Student: The target is the late embryogenesis abundant protein LEA-2 subgroup domain-containing protein from Linum.

Its sequence is: MAGMFFLILLFTAFRIKDPHVAVAGLTTTGPQSLRLSNGTAAVGNATVLADVKVRNPNAAAFRFGHGEATIYYGDTVVGEAATPPGRAKAGGTVHMSVAVEISGEKLSGVPQLREDVESGTLMMSCVTRIPGDVKIITKKHMVVKAICAVNYDYATGQVTAGRCAQYIIS

The starting minibinder is: MRVELHYDERTGAVWLEALDEDGNVLYAAQNEIRLDGLSDEEKRRRAEAVWRFFERAAREVEASAEDLRRVRERYRRIVRRLRA

Structure prediction before any mutation:
């Protein structure tokens, strides 16, 4: 009984675990906020700051390379940015602030934009891909893909990060 | 803790990192600097806006005065190269 419990604890403690990527918040910068009026979208480019957390629950460092963040509105890519490389210590969290330029031209070309403006909320998604590895006994390479909901409220100008779904590609 | 600025010439990405004593990243902030095709005034404005982003990030992590000076100097060199 006690010996089996101890072995189970060892397997759990040393098993390679998935790093977690989440968008903790979003802000717009400068006077070039995303603005739409009366269903006619003459929007210039805007810069959005994405606050991203990378949590490493492993007992060893998670080393990650340059990643990609892509912002979708519907099926249309409206913004892209690289994410910085880094090293998240065992049990640690890296906080990242990534500037992403949103294309007003691409945003305006999406048919559902008028409906979303009328409802007062623009619903987007952020897809982040971060390649990296963890070495405990052997080295495991992985790509962490996170898909996070992002909502922009036109009435308040506030951006909220919603639920994220995460996938690991070995 | 130390604070560093990095640049990838291939992509135009610039990022600031706050590192612990073992080299683990505690915080990072990334932006992009592109000056191609801009007038001299537009280049100055863009470079200043991106610097304010990094200055704010450095202050949020309470970078030392020495680290802030080094980051500023490295940023100015990057901008000089891009404007030449």
């Amino acid at each position: 009984m006690a010996g089996m419990f101890f072995l189970i604890l060892l397997f759990t403690a040393f098993r390679i675990k998935d790093p977690h990527v989440a968008v903790a918040g979003l802000t717009t910068t400068g006077p070039q906020s995303l603005r739409l009026s009366n269903g006619t979208a003459a929007v210039g480019n805007a810069t959005v700051l994405a606050d991203v957390k990378v949590r490493n629950p492993n007992a060893a460092a998670f080393r990650f390379g340059h990643g990609e963040a892509t912002i979708y509105y519907g099926d249309t890519v409206v913004g892209e940015a690289a994410t910085p490389p880094g090293r998240a210590k065992a049990g640690g969290t890296v906080h990242m602030s990534v500037a992403v330029e949103i294309s007003g031209e691409k945003l305006s070309g999406v048919p559902q934009l008028r409906e979303d403006v009328e409802s007062g909320t623009l619903m987007m998604s952020c897809v982040t891909r971060i390649p990296g590895d963890v070495k405990i006994i052997t080295k495991k390479h992985m790509v962490v893909k996170a898909i996070c909901a992002v909502n922009y409220d036109y009435a308040t100008g506030q951006v909220t990060a919603g639920r994220c779904a995460q996938y690991i590609i070995s | 803790m130390r604070v560093e600025l990095h640049y990838d010439e291939r992509t135009g990405a610039v990022w600031l990192e706050a590192l612990d004593e073992d080299g683990n990243v505690l915080y990072a902030a990334q932006n992009e600097i592109r000056l191609d095709g801009l007038s001299d005034e537009e280049k100055r404005r863009r470079a200043e806006a991106v610097w304010r982003f990094f200055e704010r990030a450095a202050r949020e992590v309470e970078a030392s005065a020495e680290d802030l000076r080094r980051v500023r100097e490295r940023y100015r060199r990057i901008v000089r190269r891009l404007r030449a």

Tutor: All structures and binding effects here are predictions, not measurements, and may be mistaken.

Student: What comes of mutating the binder's aspartate 22 to asparagine and asparagine 24 to glutamine?

Tutor: This candidate is a much poorer predicted binder than the start, which remains the working design. In a binder loop, Asn24 hydrogen-bonds to target Arg87 and rests against Lys89, while Asp22 only grazes that arginine. The mutant has no reliable placement on the target. Lost charge or the longer amide could be responsible.

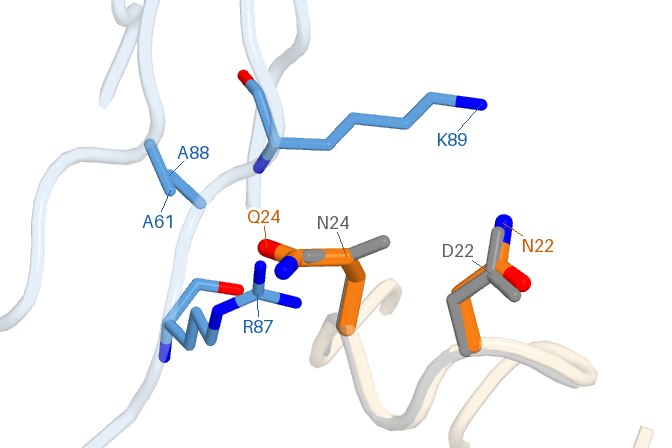
Asparagine 24 to glutamine and aspartate 22 to asparagine, overlaid on the earlier pose near target Arg87 and Lys89, with old side chains gray, new ones orange and target residues blue. These views use one predicted model apiece and draw its polar contacts as dashes; a bond that most other predictions lack is treated as absent in the text.

Student: What about glutamine 30 to tyrosine?

Tutor: That gives a far poorer predicted binder. Gln30, in the binder's third strand, pairs its backbone with target Ser97 and Ala99, hydrogen-bonds to the Ala82 backbone and lies against Ala82, Thr83 and Pro84. With tyrosine, no dependable complex emerges, perhaps because a rigid ring cannot fit where the flexible amide does.

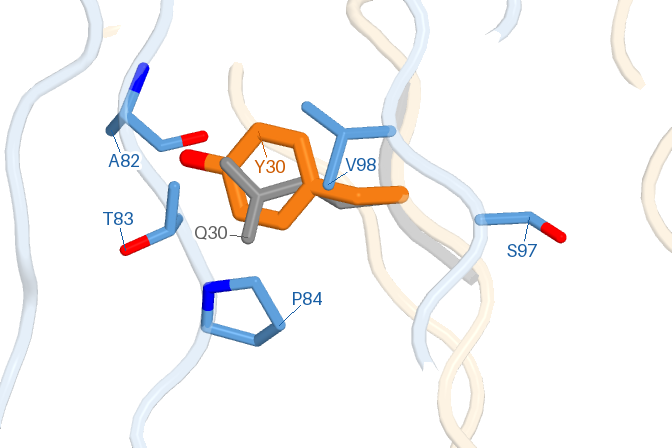
Glutamine 30 to tyrosine, beside target Ala82, Thr83 and Pro84.

Student: And aspartate 20 to proline with alanine 29 to leucine?

Tutor: The pair makes a much poorer predicted binder. Originally, binder Asp20 just brushes target Lys89, as Ala29 does target Ser97; afterward the docking is uncertain. Both positions lie in strands, where proline could disrupt backbone pairing and leucine could crowd its neighbors.

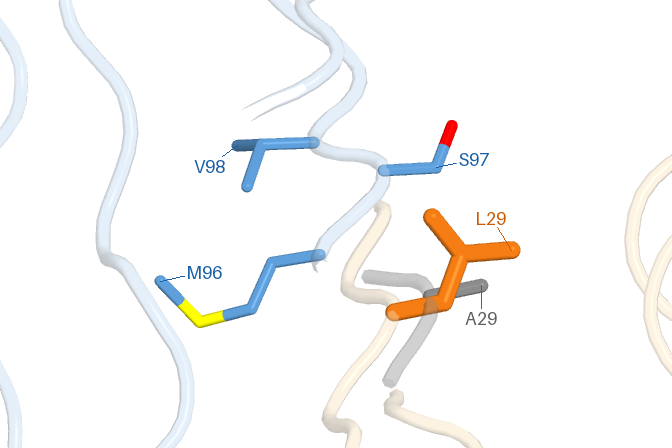
Alanine 29 to leucine, overlaid on the earlier pose near target Met96, Ser97 and Val98.

Student: How does tyrosine 27 to leucine fare?

Tutor: It is a comparable predicted binder, and the working design stays. Tyr27, in the third strand, leans on target His95, whereas Leu27 meets target Ala165 and Tyr167 in a different pose. The tie therefore doesn't show that leucine can do tyrosine's job.

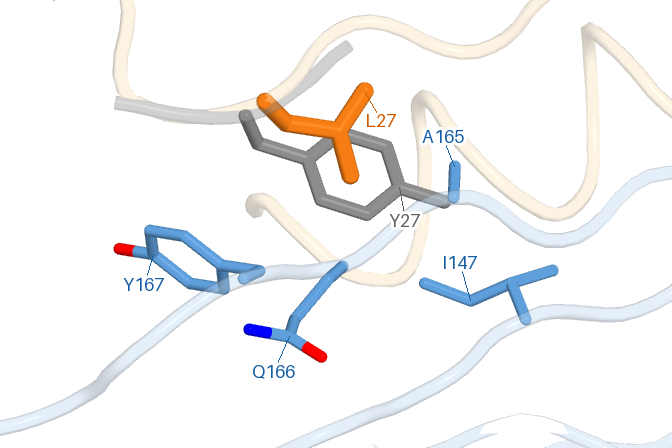
Tyrosine 27 to leucine near target Ala165 and Tyr167, with the earlier binder overlaid on the candidate's pose.

Student: Suppose we change leucine 26 to phenylalanine and alanine 29 to histidine?

Tutor: The result is a far poorer predicted binder. Binder Leu26 pairs with target His95 through its backbone, and Ala29 skims target Ser97. With both enlarged, the binder cannot be placed with confidence. Bulk may hinder this strand's pairing, though neither mutation is isolated.

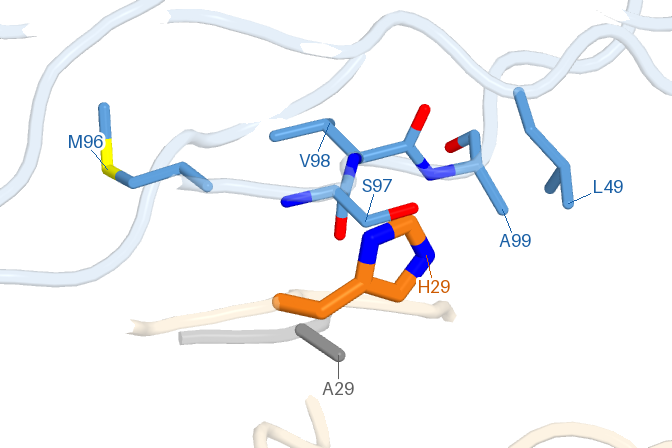
Alanine 29 to histidine, overlaid on the earlier pose near target Leu49 and Ser97.

Student: What of aspartate 20 to serine with asparagine 24 to isoleucine?

Tutor: This too is a much poorer predicted binder. The old contacts with target Arg87 and Lys89 give way to an uncertain pose. Isoleucine's side chain cannot hydrogen-bond, and serine removes a negative charge near the lysine; either might matter.

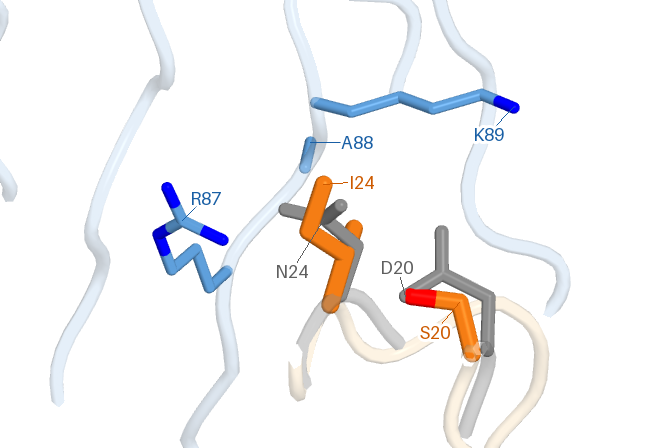
Asparagine 24 to isoleucine and aspartate 20 to serine, overlaid on the earlier pose near target Arg87 and Lys89.

Student: And asparagine 24 to lysine alone?

Tutor: It yields a far poorer predicted binder, with no trustworthy pose. Here position 24 is isolated. Losing the amide that bonds to target Arg87 probably hurts, and a positive charge beside Arg87 and Lys89 may add repulsion.

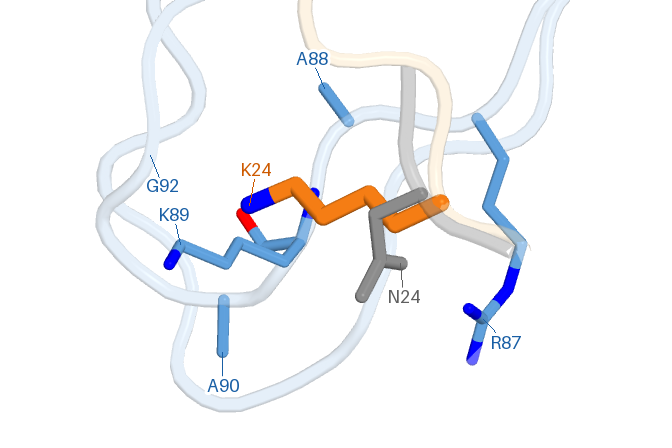
Asparagine 24 to lysine, overlaid on the earlier pose near target Arg87 and Lys89.

Student: How about aspartate 22 to tyrosine with phenylalanine 53 to asparagine?

Tutor: That candidate is a poorer predicted binder. Phe53, on the binder's first helix, covers target Leu49, and Asp22 lightly meets target Arg87. The mutant's placement is unresolved. Small, polar asparagine seems ill suited to a greasy contact, but the tyrosine may share the blame.

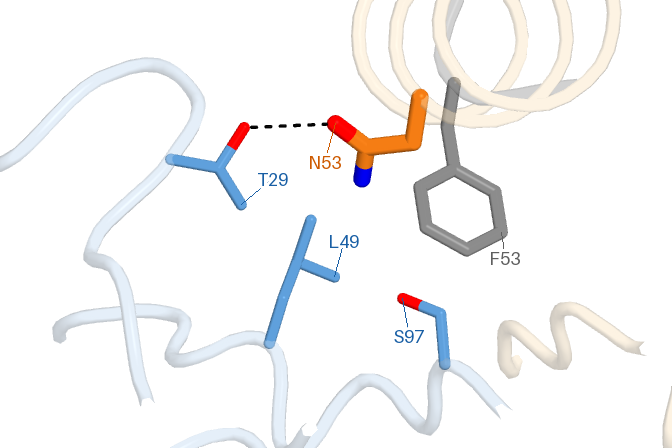
Phenylalanine 53 to asparagine, beside target Thr29, Leu49 and Ser97.

Student: What does threonine 11 to arginine do?

Tutor: It makes a far better predicted binder and becomes the working design. Thr11, in a loop, has no lasting target contact. Arg11 lies against target His66, and binder Asp8 gains a hydrogen bond to that histidine. Arginine's reach and flat guanidinium group plausibly suit the ring.

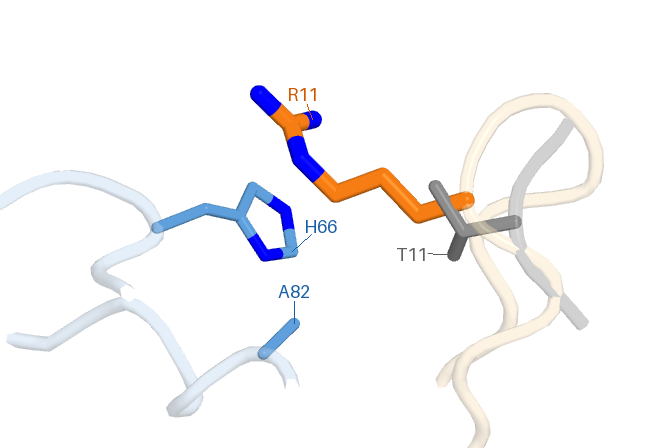
Threonine 11 to arginine, beside target His66 and Ala82.

Student: Then alanine 13 to tyrosine with glutamate 32 to glycine?

Tutor: Together they give a better predicted binder, and both are kept. Unlike alanine, Tyr13 reaches from the second strand to target His66, Ala82, Thr83 and Pro84, hydrogen-bonding to His66 and the Thr83 backbone. Binder Gln30 trades packing against target Ala82 and Thr83 for Val98 and another bond to Ala99, while binder Ala28 leaves target Pro84. Position 32 has no steady contact either way, but that doesn't establish tyrosine as the cause.

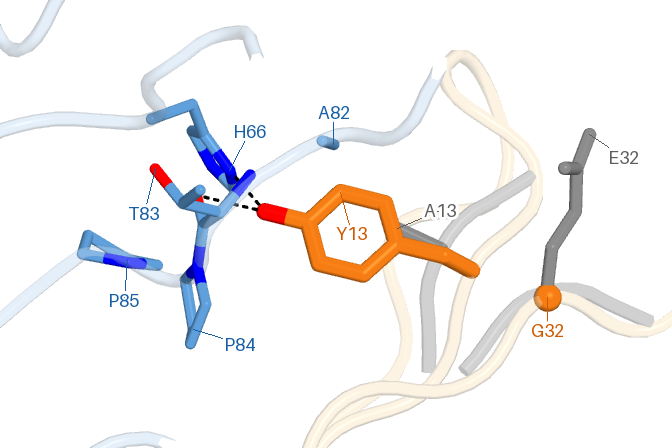
Alanine 13 to tyrosine and glutamate 32 to glycine, with target His66, Thr83 and Pro84.

Student: What about tyrosine 27 to methionine?

Tutor: This is a much poorer predicted binder. Tyr27 now rests on target His95 and Ser97; with methionine the pose changes, bringing it against target Ala165, Gln166 and Tyr167. Leucine also shifts the pose, so the tyrosine may help specify where the binder sits.

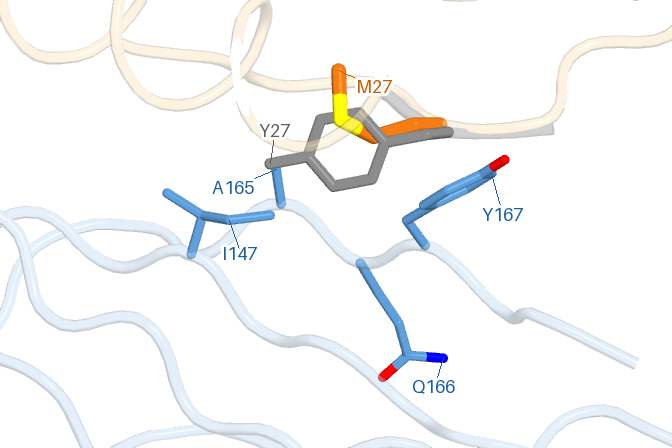
Tyrosine 27 to methionine near target Ala165, Gln166 and Tyr167, with the earlier binder overlaid on the candidate's pose.

Student: And arginine 11 to glutamate?

Tutor: Reversing the charge produces a far poorer predicted binder. Glu11 loses arginine's contact with target His66, and binder Tyr13 loses its hold on that histidine and its bond to target Thr83. Binder Ala28 and Gln30 regain some packing, apparently too little to compensate. Like threonine, glutamate may lack the necessary reach.

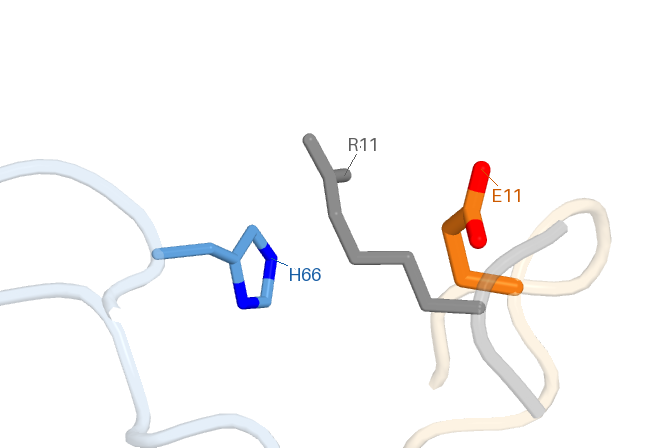
Arginine 11 to glutamate, beside target His66.

Student: What if we combine arginine 11 to glycine with glutamine 30 to tyrosine?

Tutor: We get a much poorer predicted binder, without a reliable pose. Glycine removes the side chain touching target His66, and tyrosine replaces the amide bonded to the backbone of target Ala82 and Ala99. That tyrosine is already damaging in the starting design, so glycine's share is unknown.

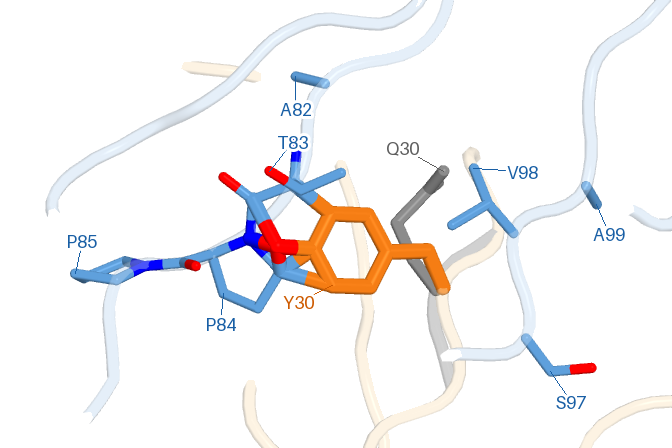
Glutamine 30 to tyrosine, among target Ala82, Pro84, Val98 and Ala99.

Student: How does valine 25 to tryptophan turn out?

Tutor: It is a far poorer predicted binder. Loop residue Val25 touches target Gly86 and Val94 and pairs with the Arg87 backbone. Tryptophan keeps these and adds target Phe64, Pro84, Pro85 and Met96, but binder Leu26 loses its backbone bond to target His95. The large ring may pry the strands apart.

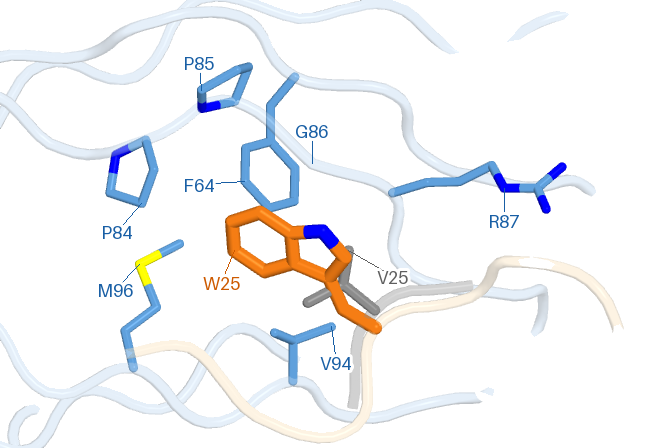
Valine 25 to tryptophan, among target Phe64, Pro85, Val94 and Met96.

Student: And tyrosine 13 to tryptophan with glutamine 30 to proline?

Tutor: A much poorer predicted binder results, and its docking is uncertain. Proline lacks the backbone NH used in strand pairing, here opposite target Ser97 and Ala99. Tryptophan lacks the hydroxyl that tyrosine offers target His66 and Thr83. The two effects cannot be separated.

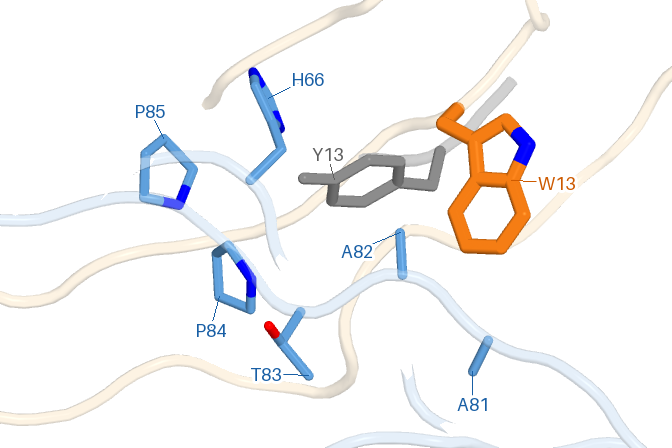
Tyrosine 13 to tryptophan, overlaid on the earlier pose near target His66, Thr83 and Pro84.

Student: What about asparagine 24 to aspartate with leucine 26 to phenylalanine?

Tutor: They make a far poorer predicted binder. Binder Asp24 turns the hydrogen bond with target Arg87 into a salt bridge, Asp20 gains one with target Lys89, and Phe26 keeps the backbone bond to target His95. However, binder Tyr13 loses its hydrogen bonds to target His66 and Thr83. These contacts don't clearly explain so large a drop.

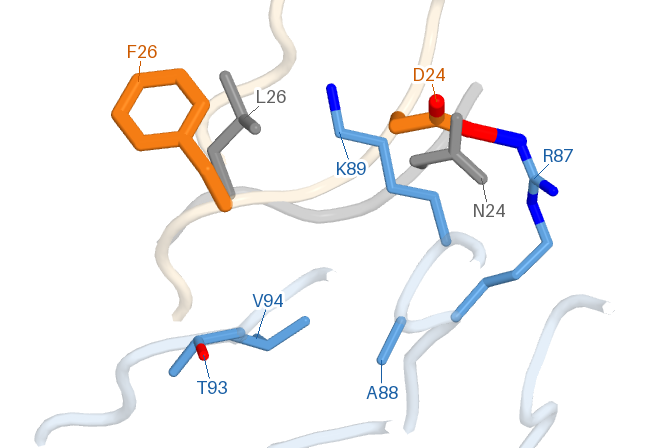
Asparagine 24 to aspartate and leucine 26 to phenylalanine, near target Arg87, Lys89 and Val94.

Student: And valine 25 to threonine with alanine 29 to glycine?

Tutor: This candidate is a better predicted binder and becomes the working design. Thr25, about valine's size, retains the contact with target Val94 and the pairing with Arg87, and its hydroxyl adds a bond to that arginine's backbone. Gly29, like alanine, hardly meets target Ser97. Binder Tyr27 gains a hydrogen bond to that serine, and Ala28 returns to target Pro84. Either mutation could be helping the strand settle.

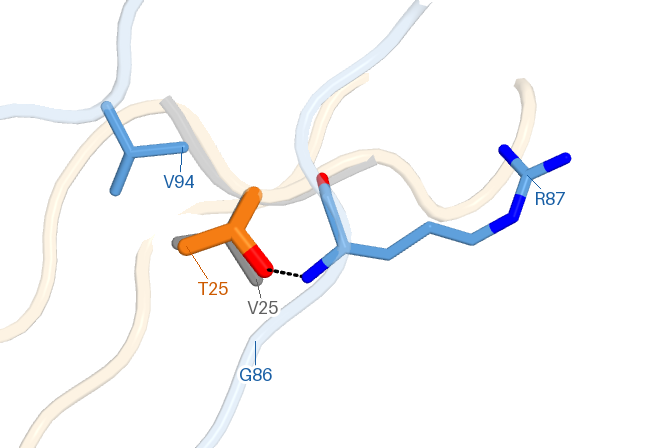
Valine 25 to threonine, beside target Gly86, Arg87 and Val94.

Student: What happens with tyrosine 13 to alanine?

Tutor: It is about as good a predicted binder, and the working design keeps Tyr13. Alanine gives up the contacts with target His66, Ala82, Thr83 and Pro84, and binder Asp8 also lets go of the histidine. The contacts don't explain the tie, but tyrosine appears dispensable here, which cautions against crediting it for the earlier gain.

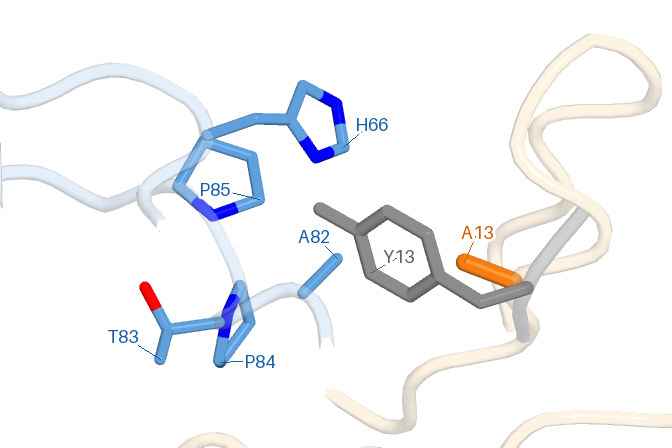
Tyrosine 13 to alanine, beside target His66, Ala82, Thr83 and Pro84.

Student: Which design comes out best overall?

Tutor: The one carrying Arg11, Tyr13, Thr25, Gly29 and Gly32. It is a far better predicted binder than the start, with a confidently modelled interface.

Its sequence is: MRVELHYDERRGYVWLEALDEDGNTLYAGQNGIRLDGLSDEEKRRRAEAVWRFFERAAREVEASAEDLRRVRERYRRIVRRLRA

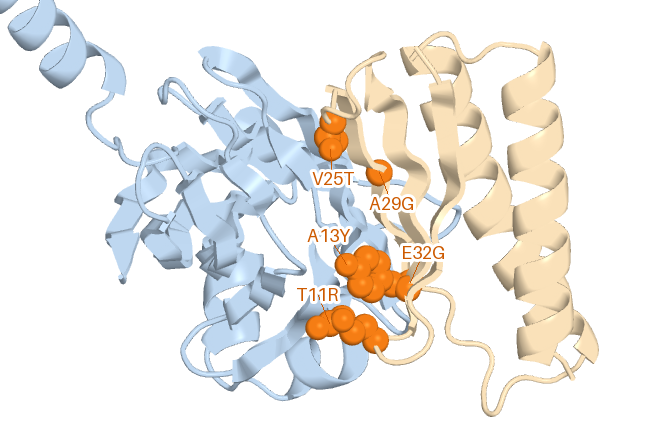
The final complex, with the target pale blue, the binder pale orange and side chains differing from the start as orange spheres.

Student: So what does this target want from a binder?

Tutor: The predictions favor backbone pairing from binder positions 25, 26, 28 and 30 to target Arg87, His95, Ser97 and Ala99. Along that stretch they prefer the neutral amides Asn24 and Gln30, tyrosine at 27 to hold the pose, and compact residues at 25 and 29, with threonine and glycine supported only as a pair.

The clearest single gain is a long, positive arginine at 11, against target His66, while tyrosine at 13 seems optional. Aromatic rings complete the modelled interface: binder Trp15, never varied, on target His66, Pro84 and Pro85, and binder Phe53 on target Leu49.

The predictions disfavor lysine at 24 and large rings at 25 or 30. Paired mutations also argue, less directly, against proline in the strands and added bulk at 26 or 29. Extra packing or salt bridges alone do not ensure a better predicted binder.